Tuning a helical minibinder against SlyA

The starting design is an 88-residue minibinder with three helices. It lays its second helix against the target, the transcriptional regulator SlyA from Actinomycetes, with the other two adding contacts alongside. Every structure here is computed, and every effect on binding is estimated from those models rather than measured.

Target sequence: MTKASTAFPAHSTDAVAPDTALSAGLPSAAPSDTETGCPAPAGRNDGPGGLVGEWRELLARHAAVSCALEKDLQREHHIGLSEFETLDRLVDASCDSYRMSDLAHDIHLSQSALSRTVARLERDGLVDRTLCTEDRRAIYVCLTDKGRAVHTAAVPTHREVLERTLH

Starting design: GERRYTYDEADRLAEELWRRFLREVLREYGDGDPELLRDLDDFKFNFLWIIAQRILDSEDDTMSLREFYDISPREFRDFIEFIRRRRR

On the binder's second helix, Phe45 nestles among SlyA's Met100, Ser101, Ala104, Gln111 and Leu114, while Trp49 and Leu56 rest near the target's Ala119. From the first helix, Tyr7, Asp8 and Asp11 reach the patch around SlyA's Ser112 and Arg116. Each step below modifies the best design so far, called the template, and is compared with it.

What does E16F+Y29F+D41N do to the starting design?

Prediction: The variant scores far below the template. Binder Asp41 originally hydrogen-bonds to SlyA's Gln111, Glu16 only grazes the target's His11, and Tyr29 has no lasting partner. The variant cannot be placed reliably on SlyA, so its contacts cannot tell us which change is responsible.

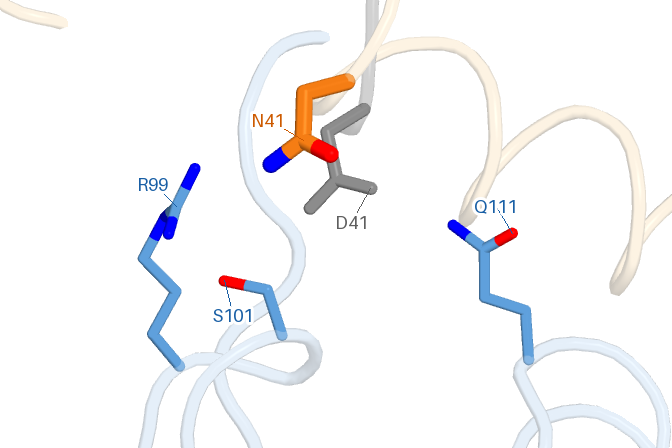
D41N overlaid on the template's pose, with the old side chain gray, the new one orange, and target residues Arg99, Ser101 and Gln111 blue. Dashes in these pictures mark polar contacts in a single prediction; the discussion ignores those that don't recur across predictions.

How does F45A+W49Q fare?

Prediction: Modelled affinity falls sharply, and the template stays. Binder Phe45 fills the pocket by SlyA's Met100 and Leu114, while Trp49 lies against the target's Ala119 and Arg129 and hydrogen-bonds to its Glu122. With both rings gone, no dependable binding arrangement emerges. Lost nonpolar surface is a likely cause, though the two effects cannot be separated.

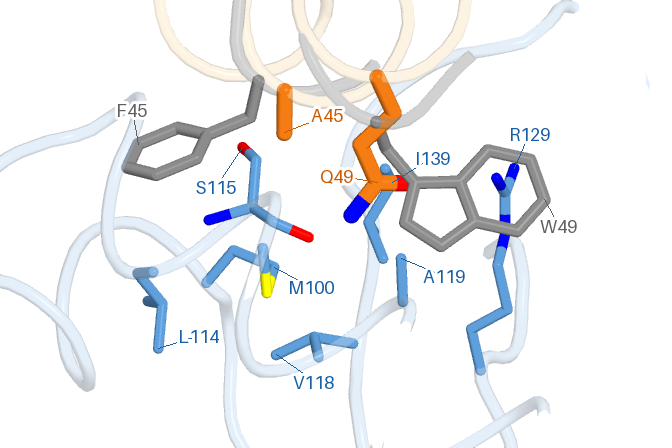
F45A+W49Q overlaid on the template's pose, near target Met100, Leu114, Ala119 and Arg129.

What happens with D61E+P73R?

Prediction: The pair is expected to improve binding and becomes the template. Neither original residue holds a steady contact. Now the binder's loop residue Glu61 forms a salt bridge with SlyA's Arg123, plausibly because glutamate reaches farther than aspartate, and Arg73 on the third helix leans on the target's Phe8. The binder also shifts, bringing its Trp49 against SlyA's Met100 and Val141.

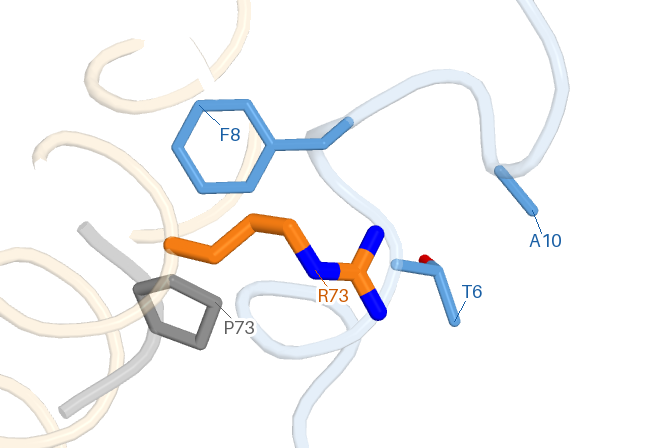
P73R beside target Thr6, Phe8 and Ala10.

Where does F45S+Y69L+F76I land?

Prediction: It scores below the template and is dropped. Binder Ser45 hydrogen-bonds to SlyA's Gln111 but gives up the ring's packing in the pocket, probably a poor trade. On the binder's third helix, Ile76 loses the contact Phe76 has with the target's Phe8, and position 69 stays out of the interface.

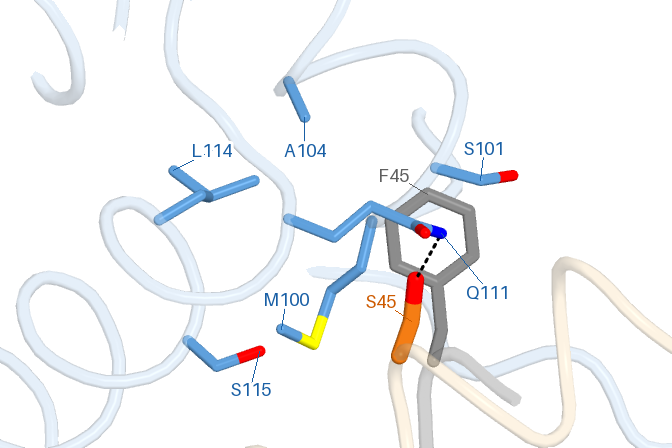
F45S among target Met100, Ser101, Ala104, Gln111, Leu114 and Ser115.

What is the effect of Y7M+V25E?

Prediction: Computed affinity falls steeply, and the variant is set aside. Binder Tyr7 hydrogen-bonds to the backbone of SlyA's Ser112 and rests on its Arg116, whereas Val25 has no regular contact with the target. The variant's placement is too uncertain to read. Methionine lacks tyrosine's hydroxyl, and a charge at position 25 might disturb the binder's own fold.

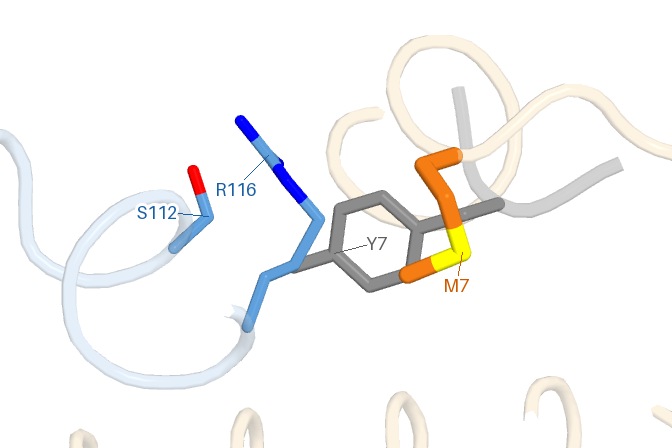
Y7M next to target Ser112 and Arg116.

How about R20K+L56I?

Prediction: These changes are expected to impair binding and are not kept. Binder Lys20 loses only a glancing contact with SlyA's Pro9, and Ile56 meets the target's Ala119, Arg120 and Arg123 just as leucine does. Yet the binder moves, and its Phe45 loses both its packing on SlyA's Leu114 and a backbone hydrogen bond to Ser115. Isoleucine branches closer to the backbone, which may alter how the helix sits.

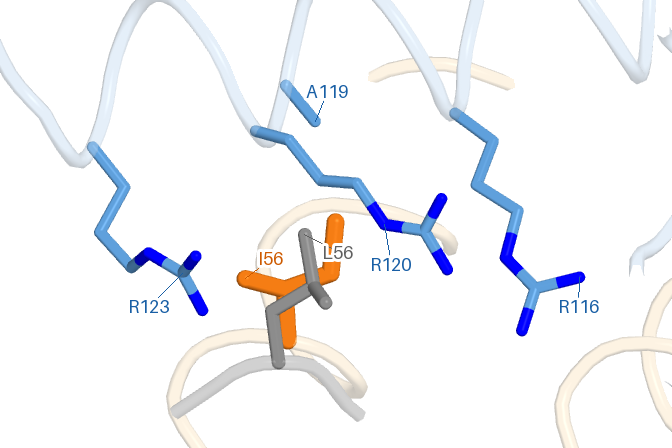
L56I with target Arg116, Ala119, Arg120 and Arg123.

What follows from N46Q+L48Q+L56E?

Prediction: The design scores far below the template, which stands. Binder Glu56 makes salt bridges with SlyA's Arg116, Arg120 and Arg123, but the binder shifts and other links break: Asp8 to target Arg116, Lys44 to target Gln111, and the Phe45 backbone to target Ser115. Binder Gln48 also lets go of SlyA's Ser112, while Gln46 still touches its Ile139. The new charge pairs apparently do not repay these losses.

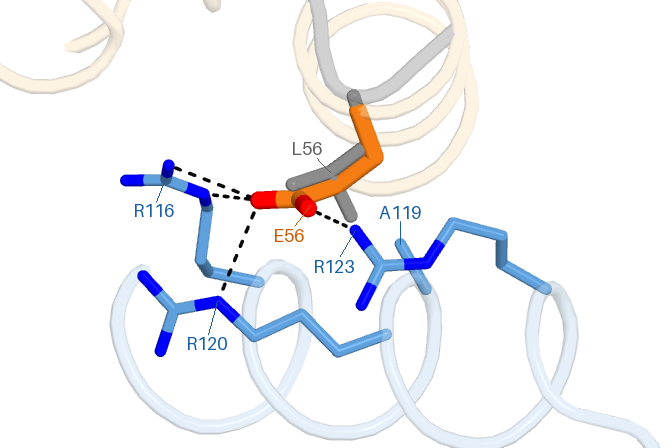
L56E near target Arg116, Ala119, Arg120 and Arg123, with the old binder overlaid on the new pose.

How does Y7M+K44Y compare?

Prediction: Modelled affinity falls, so neither change is kept. Binder Met7 still lies on SlyA's Arg116 and Tyr44 on its Gln111, but the hydrogen bonds from both positions disappear. Binder Asp11 also trades its hydrogen bond to the target's Ser112 for a salt bridge with Arg116. Packing alone seems insufficient on this polar patch.

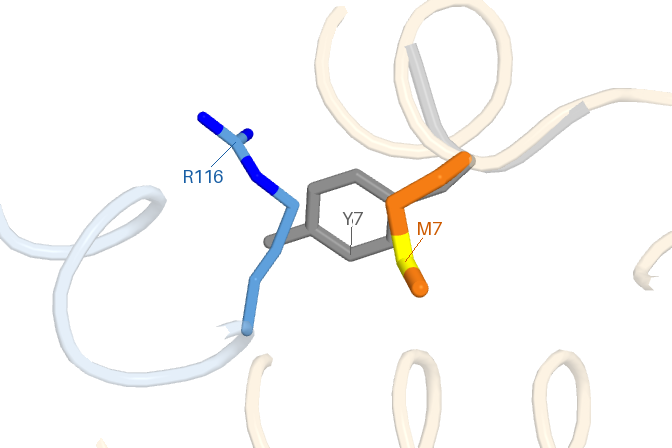
Y7M against target Arg116, with the old binder overlaid on the new pose.

What does R3H+F76Y+F82Y bring?

Prediction: It scores about level with the template, which remains in place. Binder position 3 makes no stable contact either way. The template's Phe76 and Phe82 rest on SlyA's Phe8 and Arg137, whereas the tyrosines merely brush its Phe8 and Arg136. New packing of binder Tyr7 on target Ser112 may compensate, or these third-helix contacts may matter little.

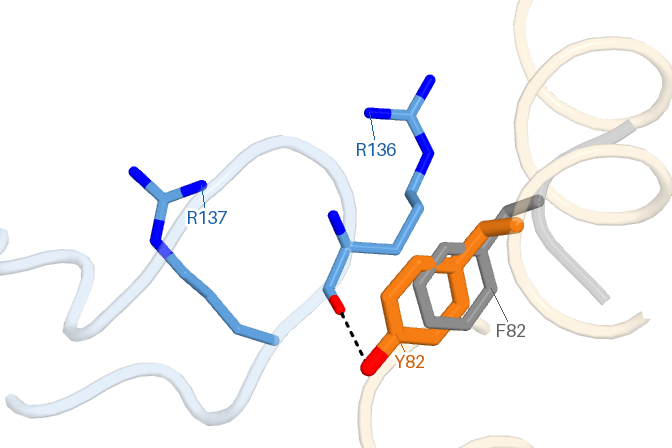
F82Y beside target Arg136 and Arg137.

And W49F+Q53R?

Prediction: Computed affinity rises, making this the new template. Binder Phe49 keeps contact with SlyA's Val118, Ala119, Glu122 and Arg129, though it covers less surface than tryptophan and cannot hydrogen-bond to Glu122. One helical turn along, Arg53 replaces a barely engaged glutamine, forms a salt bridge with that same glutamate, and lies along the target's Ala119 and Arg123. The pair appears to divide tryptophan's job, with one residue packing and the other supplying the polar partner.

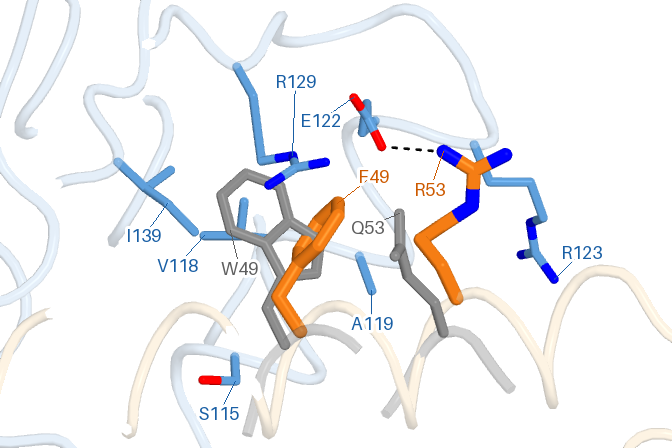
W49F+Q53R facing target Val118, Ala119, Glu122, Arg123 and Arg129.

What comes of F45M+F76L?

Prediction: Expected affinity is essentially unchanged, and the template is retained. Binder Met45 preserves most of phenylalanine's pocket contacts, missing SlyA's Ala104, while Leu76 no longer reaches the target's Phe8. This suggests that the pocket needs hydrophobic bulk more than an aromatic ring.

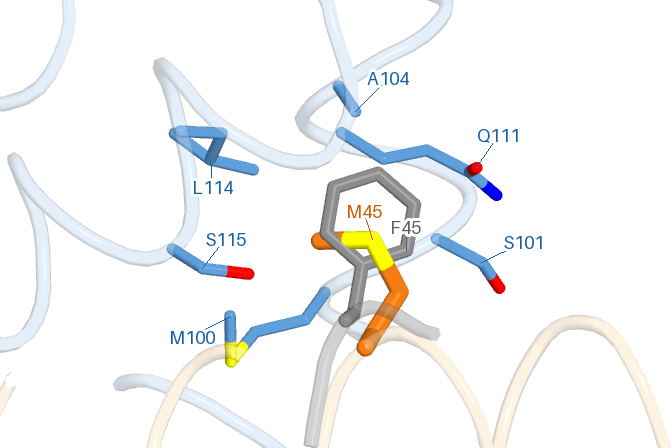
F45M among target Met100, Ser101, Ala104, Gln111, Leu114 and Ser115.

How does the design respond to E61W+R84V?

Prediction: The changes are expected to impair binding severely and are discarded. Binder Trp61 only skims SlyA's Arg123, where glutamate makes a salt bridge, and Val84 loses a faint contact with the target's Lys3. The missing charge pair is a plausible contributor, though the binder also shifts and valine may destabilize its third helix.

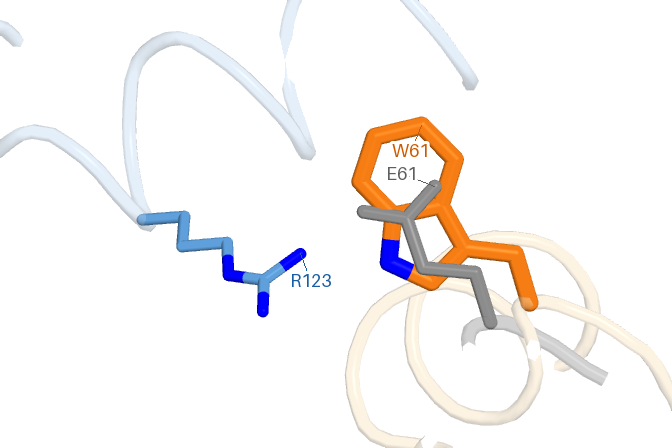
E61W next to target Arg123.

Where does D31S+N46K+L48G come out?

Prediction: It scores above the template and replaces it. The local contacts do not explain why. Binder Ser31 has no steady partner, and Lys46 keeps touching SlyA's Ile139 but loses a hydrogen bond to its Arg129 and sits near the like-charged Arg137. Binder Gly48 gives up leucine's packing on the target's Gln111 and Ser112. Removing that bulk may let the binder resettle, since new hydrogen bonds join its Tyr7, Asp42 and Lys44 backbone to SlyA's Ser112, Ser101 and Gln111, respectively.

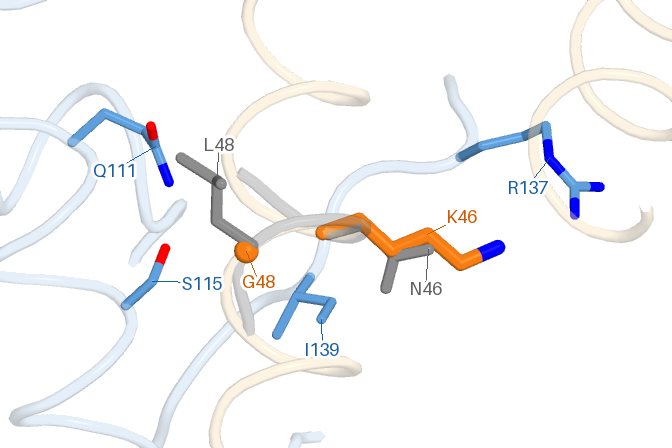
N46K+L48G near target Gln111, Ser115, Arg137 and Ile139, with the old binder overlaid on the new pose.

What about E15W+D41L?

Prediction: Modelled affinity holds roughly steady, so the template is unchanged. Both binder positions go from little or no contact to a definite one, with Trp15 hydrogen-bonding to SlyA's Ser112 and Leu41 resting on its Ser101. However, binder Tyr7 loses its newly gained bond to Ser112, which may cancel the benefit.

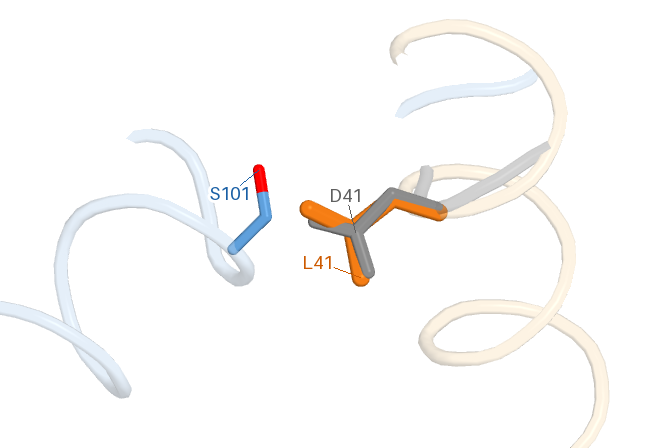
D41L beside target Ser101, with the old binder overlaid on the new pose.

What does D11E+K44N do?

Prediction: The variant scores below the template and is not adopted. Binder Glu11 still hydrogen-bonds to SlyA's Ser112, and Asn44 keeps lysine's packing and backbone bond with the target's Gln111. The binder shifts and its Tyr7 loses a hydrogen bond to Ser112, but that loss is tolerated in the previous step, so it is at most a partial explanation.

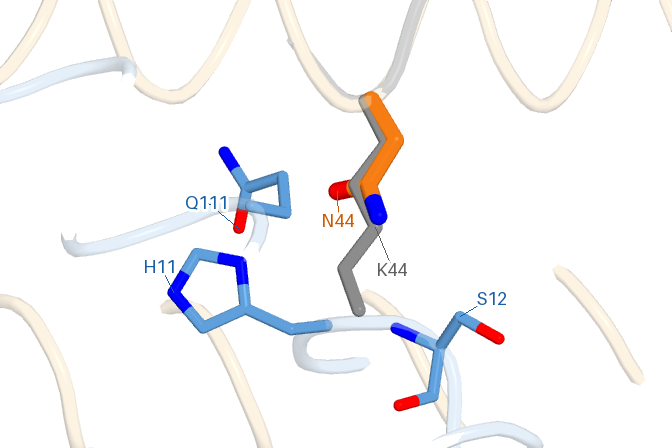
K44N near target His11, Ser12 and Gln111, with the old binder overlaid on the new pose.

The best design carries D31S+N46K+L48G+W49F+Q53R+D61E+P73R. It scores far above the starting design, and its interface is predicted with confidence.

Final design: GERRYTYDEADRLAEELWRRFLREVLREYGSGDPELLRDLDDFKFKFGFIIARRILDSEDETMSLREFYDISRREFRDFIEFIRRRRR

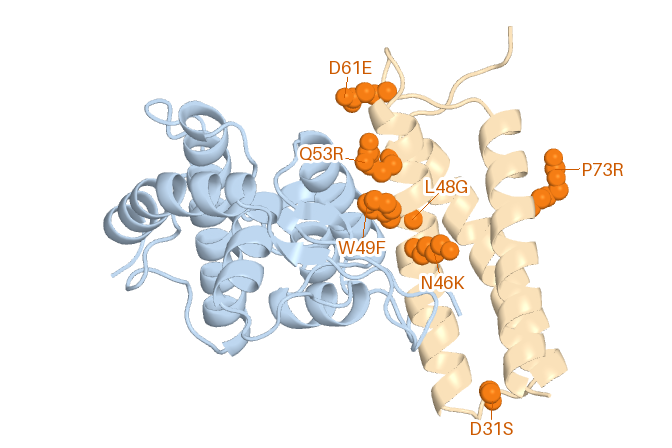
The whole final complex, with SlyA pale blue, the binder pale orange, and side chains that differ from the start as orange spheres.

For SlyA, the predictions favor a second helix with a bulky hydrophobic residue at position 45, phenylalanine or methionine, in the pocket by the target's Met100 and Leu114. Farther along, they favor binder Phe49 paired with Arg53 around SlyA's Ala119 and Glu122, then Leu56 and the acidic Glu61 by its Arg123. The polar patch at target Gln111, Ser112 and Arg116 suits the binder's Tyr7, Asp8, Asp11 and Lys44, while binder Asp42 pairs with target Arg99 and Ser101. Glycine is accommodated at binder position 48, and positions 76 and 82 appear more forgiving.

The predictions argue against small side chains at position 45, glutamate or isoleucine at 56, methionine at 7 and tryptophan at 61, although each appears only alongside other changes. They also caution against adding salt bridges or hydrogen bonds at the cost of the packing and polar contacts that already seat the binder.